Client: The target is the Synechocystis membrane-associated protein slr1513: AKPANKLVIVTEKILLKKIAKIIDESGAKGYTVMNTGGKGSRNVRSSGQPNTSDIEANIKFEILTETREMAEEIADRVAVKYFNDYAGIIYICSAEVLYGHTFCGPEGC

The binder is an antibody Fv, starting as: VH: EVQLVQSGAEVKKPGSSVKVSCKASGGSFSKYGFSWVRQAPGQGLEWMGGISLLFGRINYAQKFQGRVTITADESTSTAYMELSSLRSEDTAVYYCARVEFFSSDDLTSWGQGTLVTVSS VL: NFMLTQPHSVSESPGKTVTISCTRSSGRRPIFTQYWYQQRPGSAPTTVIYRDDERQSGVPDRFSGSIDSSSNSASLTISGLKTEDEADYYCQSLLLIRYIMVFGGGTKLTVL

Folding the sequences together gives this model.
Amino acid sequence: AKPANKLVIVTEKILLKKIAKIIDESGAKGYTVMNTGGKGSRNVRSSGQPNTSDIEANIKFEILTETREMAEEIADRVAVKYFNDYAGIIYICSAEVLYGHTFCGPEGC
Amino acid sequence: EVQLVQSGAEVKKPGSSVKVSCKASGGSFSKYGFSWVRQAPGQGLEWMGGISLLFGRINYAQKFQGRVTITADESTSTAYMELSSLRSEDTAVYYCARVEFFSSDDLTSWGQGTLVTVSS
Amino acid sequence: NFMLTQPHSVSESPGKTVTISCTRSSGRRPIFTQYWYQQRPGSAPTTVIYRDDERQSGVPDRFSGSIDSSSNSASLTISGLKTEDEADYYCQSLLLIRYIMVFGGGTKLTVL
Repeated sequence: AKPANKLVIVTEKILLKKIAKIIDESGAKGYTVMNTGGKGSRNVRSSGQPNTSDIEANIKFEILTETREMAEEIADRVAVKYFNDYAGIIYICSAEVLYGHTFCGPEGC
Repeated sequence: EVQLVQSGAEVKKPGSSVKVSCKASGGSFSKYGFSWVRQAPGQGLEWMGGISLLFGRINYAQKFQGRVTITADESTSTAYMELSSLRSEDTAVYYCARVEFFSSDDLTSWGQGTLVTVSS
Repeated sequence: NFMLTQPHSVSESPGKTVTISCTRSSGRRPIFTQYWYQQRPGSAPTTVIYRDDERQSGVPDRFSGSIDSSSNSASLTISGLKTEDEADYYCQSLLLIRYIMVFGGGTKLTVL
């Protein structure tokens, strides 16, 4: 197993390409992006009805980094550049990578 | 707009200590933090250390580790930097700086500087 | 941490354009949270550029900042040079979570 830092960025969907650019420029090996529902000012619940248009107003990035410094620099760049004008949250988790050619390289995890 | 006002110039003997203050006015003191940066005559800006009030961290440049202490007093809106075991090469202008990170201008505010002269 | 390298001095004639470079030394990590400061003799530094390319209020349009991630560098460009632009210029990266400022060595701009 290879220890890693998992950087998580949850923010507005409009920032998808801008944040992806920052991640690519950082030298990180890759990331996962997913649509997410926001904690809304309104939760529309009726019997059998799903939440509506704001359910996918956000995106979530998950970025694995070899060093905490890389995760922190990505986080700093995103927050400094965009979080004055856009809602978002950033956090770091510890992770262990068991398999993954891109992150672990040819020697394996 | 935050104004940073530093304590006055000091003349010190080698081996002594100096404590420079930096008082913030015209805004919230506590949200982000302060850095201390010095500039020796004819030289560039040299970061000494900083205190992050947002993240609860203090970091010192390795060159000054063990000689510098950075503190803040929220009740008086004042940051302090104390440098001990002074040498002649510590003669410099000492600045406090504060970055207003989540403002519309993202300003770095600088104090006016405090000249510290170390001579025998 | 990393180092930022600037040329020691640059000079150019009034009305011309000058570019001051700032290169990050540590590997292939070209992302900067970059600031540029102007410092005249006897004065504290003042902000010219923040967040890579945004001008501080009151800074003329002839000042611009840019990032070139392929060369791992930032640039301050001053067009239409005036004699009042003669000053020292510093680039600085901000590591916000650690609250660390990393300064370049400074560039003395002479307007001949």

What is the site like?

Consultant: It is mostly helical. With each chain numbered sequentially, the target offers acidic Glu25, Glu72, Glu73 and Asp76, basic Arg77, and hydrophobic Ala79, Val80 and Phe83. Every structure and outcome here is computed, and none is measured.

Client: The first variant has heavy-chain Ser103→Val and light-chain Ile97→Trp. Their old residues make backbone hydrogen bonds to target Asn84 and Asp76 respectively, and the isoleucine rests against Glu72 and Asp76. Is binding weaker?

Consultant: No, predicted binding is about unchanged, so the starting design remains the parent. Both backbone bonds persist, while heavy-chain Arg57 loses its salt bridge to target Glu72.

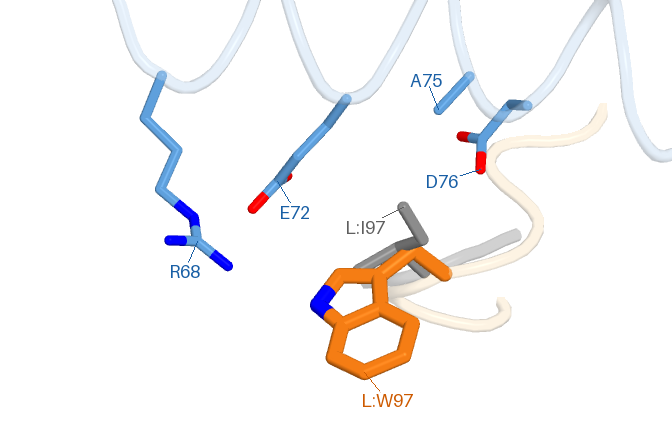
Light-chain Ile97→Trp (old side chain gray, new orange) with target Arg68, Glu72, Ala75 and Asp76 (blue). Each close-up shows one of several predicted models, with close polar atoms joined by dashes; only those that persist from model to model count as bonds in the text.

Client: Heavy-chain Phe101 grazes target Val80, and light-chain Pro30 lies against target Glu25. Give me a call on Phe101→Gly with Pro30→Leu: keep, cut, or indifferent?

Consultant: Cut; predicted binding worsens. No reliable placement emerges, so contacts cannot explain why.

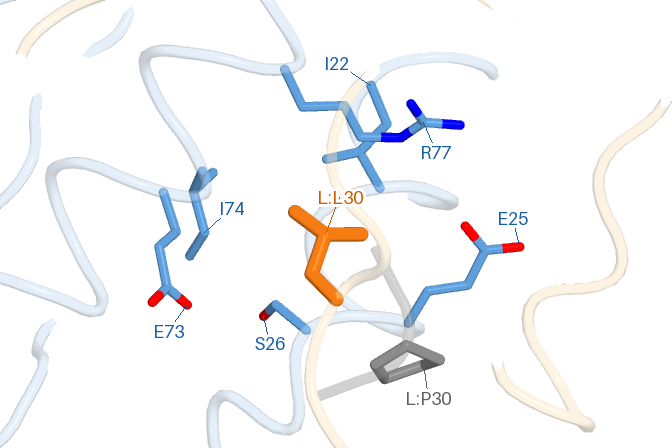
Light-chain Pro30→Leu with target Glu25, Ser26 and Arg77.

Client: Verdict on light-chain Arg29→Ser, Ile31→Asn, Arg51→Asn and Ile97→Asn? Arg29 meets target Met70 and pairs with Glu73, Ile31 has no steady partner, Arg51 meets target Val80, and Ile97 target Glu72 and Asp76.

Consultant: Strongly detrimental in the prediction, with no dependable pose. Losing a salt bridge and several packing surfaces could be responsible, but no swap is isolated.

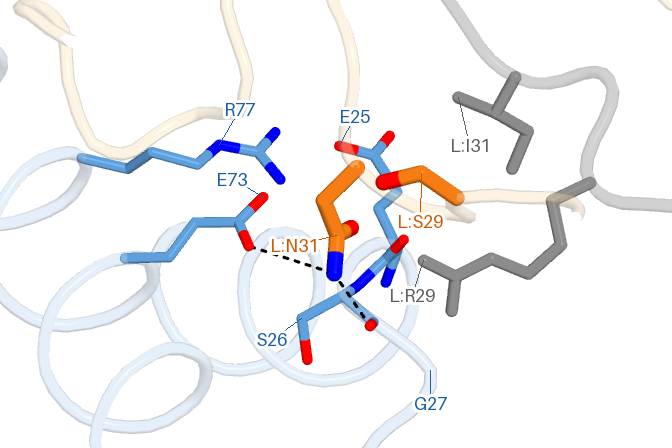
Light-chain Ile31→Asn and Arg29→Ser with target Glu25, Glu73 and Arg77.

Client: Do heavy-chain Ser103→Phe and light-chain Pro30→Leu, at the contacts with target Asn84 and Glu25, make a weaker binder?

Consultant: Yes, predicted weaker, and its position is uncertain. Both variants with Leu30 so far fare poorly, though neither tests it alone.

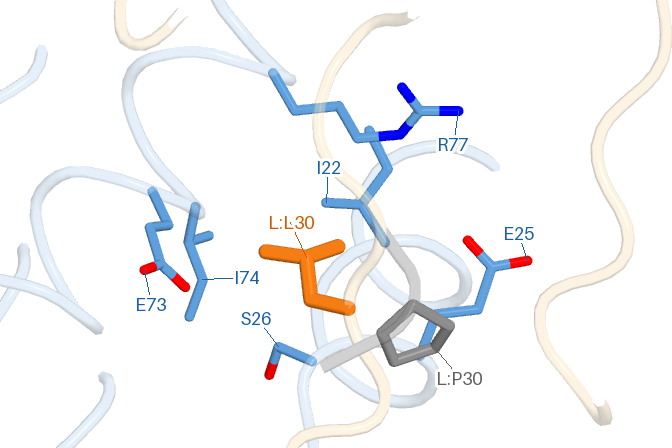
Light-chain Pro30→Leu with target Ile22, Glu25 and Ile74.

Client: Light-chain Phe32, in CDR-L1, only brushes target Arg77. Your call on Phe32→Pro?

Consultant: Keep; predicted binding improves, and this becomes the parent. The backbones of light-chain Pro32 and Ile31 now hydrogen-bond to target Arg77. Proline may hold the loop in a suitable shape, outweighing the lost contacts of heavy-chain Arg57 with target Glu72 and light-chain Pro30 with target Glu25.

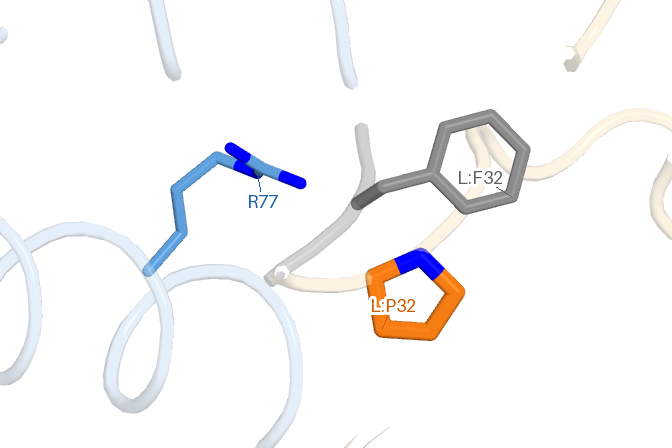
Light-chain Phe32→Pro with target Arg77.

Client: Verdict on heavy-chain Phe101→Met, where the ring skims target Val80?

Consultant: Neutral as modelled, so the parent stays. Methionine settles against Val80 and light-chain Asp53 pairs with target Lys81, while light-chain Arg29 leaves target Met70. Added contacts need not bring a gain.

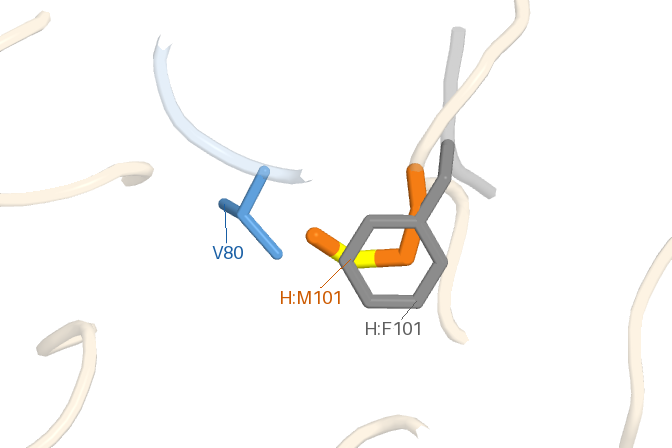
Heavy-chain Phe101→Met with target Val80.

Client: Heavy-chain Phe102, in CDR-H3, sits against target Ala79 and Asn84. Does Phe102→Tyr weaken binding?

Consultant: Probably, by the prediction, so it is dropped. Tyrosine meets target Phe83 instead. Light-chain Leu96 loses packing on target Asp76 and Val80, and light-chain Ile97 its backbone bond to Asp76, which may be the cost.

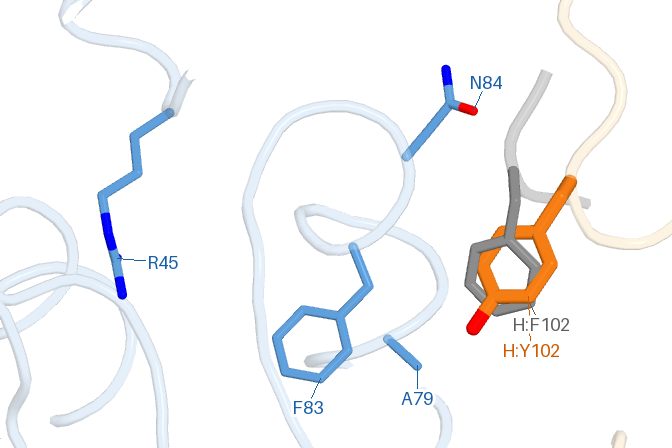
Heavy-chain Phe102→Tyr with target Ala79, Phe83 and Asn84.

Client: Heavy-chain Ser103→Val and light-chain Ile97→Trp return. The serine now hardly reaches target Asn84, while the isoleucine still touches target Glu72 and Asp76. Keep, cut, or indifferent?

Consultant: Keep; computed binding improves, giving a new parent. Valine packs against Asn84 and makes a backbone bond to it; tryptophan retains the Glu72 packing and Asp76 backbone bond. The same pair is neutral without light-chain Pro32, so that proline may position the binder to benefit.

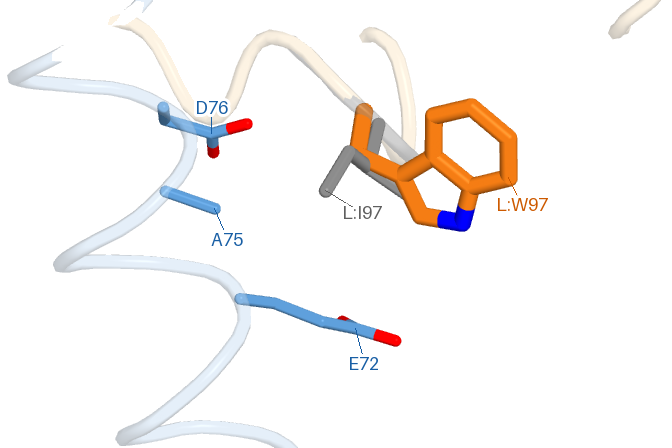
Light-chain Ile97→Trp with target Glu72, Ala75 and Asp76.

Client: Verdict on light-chain Pro30→Leu, Thr33→Ala, Glu54→Lys and Leu95→Arg? Pro30 touches target Ser26, Thr33 grazes target Arg77 and Val80, Glu54 has no steady partner, and Leu95 meets target Glu73.

Consultant: Predicted neutral, and not carried forward. Leu30 nestles among target Ile22, Ser26, Glu73, Ile74 and Arg77, Ala33 meets target Val80, and Arg95 pairs with target Glu69 and Glu72. Light-chain Arg29 and Arg98 lose salt bridges, perhaps cancelling the gains.

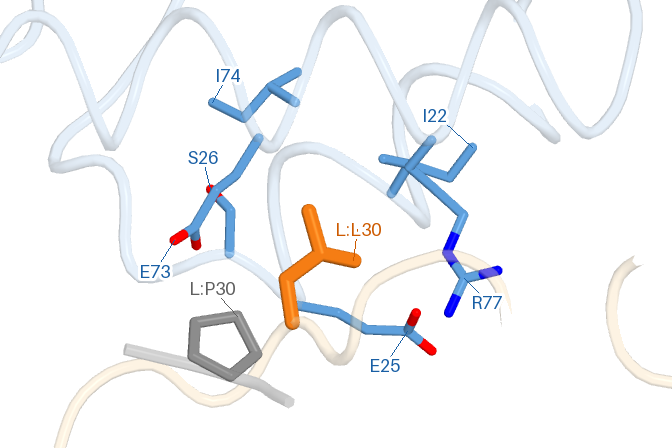
Light-chain Pro30→Leu with target Ile22, Ser26, Glu73, Ile74 and Arg77.

Client: Light-chain Leu94, in CDR-L3, has no lasting target contact. Does Leu94→Glu make a weaker binder?

Consultant: Yes, far weaker in the prediction, with no trustworthy placement. The leucine may support the loop from within, where a charge would be poorly tolerated.

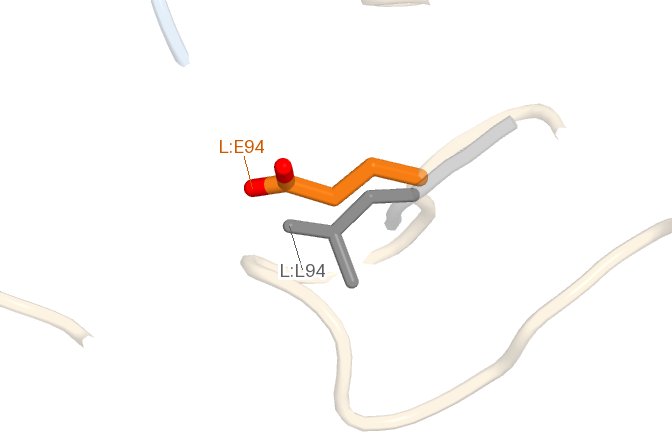
Light-chain Leu94→Glu, with no target residue near enough to show.

Client: Your call on heavy-chain Phe101→Gly and Phe102→Tyr with light-chain Pro30→Leu and Ile100→Tyr? Phe102 touches target Ala79, Phe83 and Asn84, and Pro30 target Ser26; the others lack steady contacts.

Consultant: Keep; predicted binding improves, and all four enter the parent. Tyr102 covers target Ala79, Val80 and Phe83, Leu30 just brushes target Arg77, and Gly101 and Tyr100 stay off the target. Glycine might let the neighboring ring settle onto that hydrophobic patch, but credit cannot be divided. Three of these swaps appear in earlier losing variants, so context seems to matter.

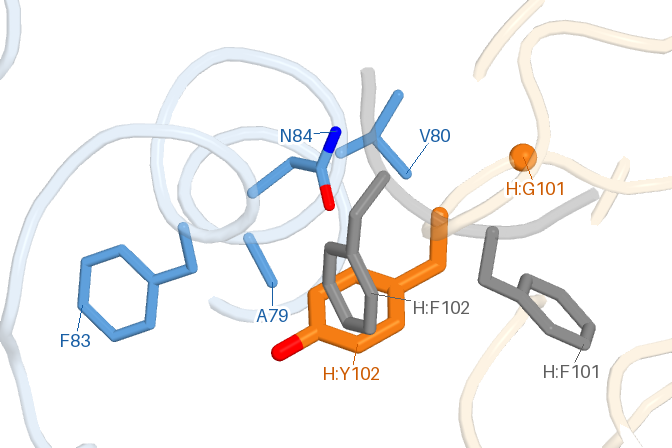
Heavy-chain Phe102→Tyr and Phe101→Gly with target Ala79, Val80, Phe83 and Asn84.

Client: Verdict on light-chain Arg28→Ile and Met101→Val? The arginine skims target Thr67 and Glu69; the methionine has no regular contact.

Consultant: Neutral by computation, so the parent stands. Ile28 lies against target Glu69, Met70 and Glu73, but light-chain Arg98 trades its salt bridge with target Glu72 for packing, possibly an even exchange.

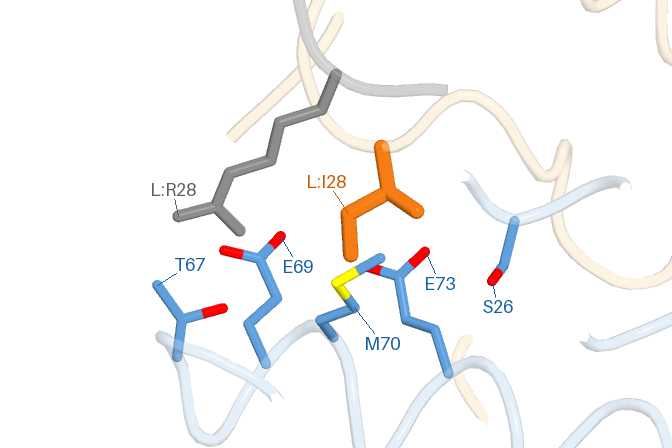
Light-chain Arg28→Ile with target Thr67, Glu69, Met70 and Glu73.

Client: Does light-chain Leu94→Phe weaken binding? The leucine still sits off the target.

Consultant: Yes, it is predicted far weaker, with no reliable pose. Since an aromatic ring fares badly just as a charge does, leucine's size and shape may be what the loop needs.

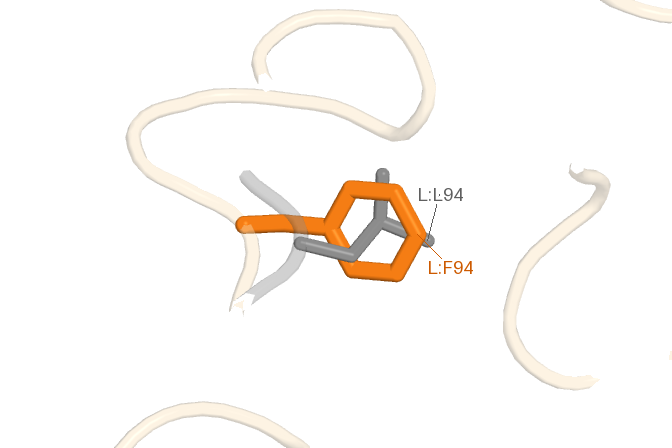
Light-chain Leu94→Phe, with no target residue near enough to show.

Client: Keep, cut, or indifferent on heavy-chain Tyr102→Phe with light-chain Asp52→Gln, Leu95→Arg and Leu96→Tyr? Tyr102 covers the hydrophobic patch, Asp52 pairs with target Arg77, Leu95 meets target Glu73, and Leu96 packs and hydrogen-bonds with target Asp76.

Consultant: Cut; predicted binding worsens sharply, leaving no credible placement. Phe102 and Arg95 are tolerated elsewhere, so the lost salt bridge or bulkier Tyr96 is suspect, though neither is isolated.

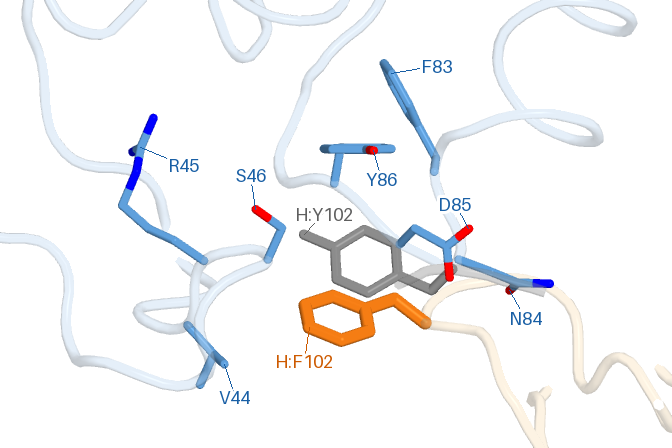
Heavy-chain Tyr102→Phe with target Arg45, Phe83 and Asn84.

Client: Which design is best overall?

Consultant: The one carrying heavy-chain Gly101, Tyr102 and Val103 with light-chain Leu30, Pro32, Trp97 and Tyr100. It is predicted to bind far better than the start, with moderate confidence in its interface: VH: EVQLVQSGAEVKKPGSSVKVSCKASGGSFSKYGFSWVRQAPGQGLEWMGGISLLFGRINYAQKFQGRVTITADESTSTAYMELSSLRSEDTAVYYCARVEGYVSDDLTSWGQGTLVTVSS VL: NFMLTQPHSVSESPGKTVTISCTRSSGRRLIPTQYWYQQRPGSAPTTVIYRDDERQSGVPDRFSGSIDSSSNSASLTISGLKTEDEADYYCQSLLLWRYYMVFGGGTKLTVL

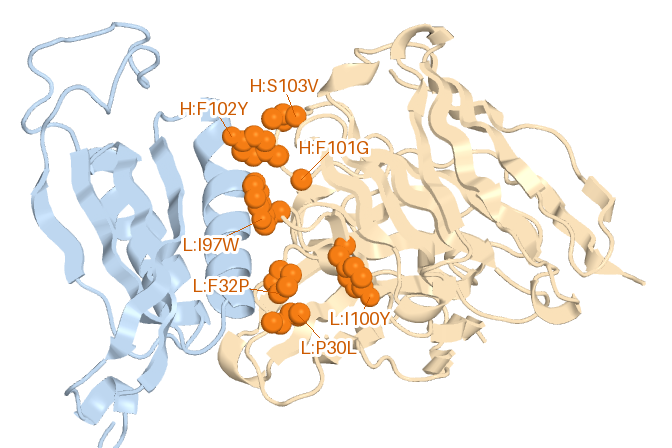
The final complex, with target pale blue, binder pale orange and changed side chains as orange spheres.

Client: What does this target want from a binder?

Consultant: The predictions favor holding target Arg77 with light-chain Asp52 and the backbones of Ile31 and Pro32; that proline is the only swap to help by itself. They favor arginines facing the acids, with light-chain Arg24 at target Glu73 and light-chain Arg98 at target Glu72. Hydrophobic light-chain Leu95, Leu96 and Trp97 lie along that helix, the latter two making backbone bonds to target Asp76. An aromatic ring at heavy-chain 102 covers target Ala79, Val80 and Phe83, with tyrosine favored only alongside its companion swaps.

They argue against putting charge or extra bulk at light-chain Leu94, although it has no steady target contact, and against replacing a salt bridge and several packing residues at once.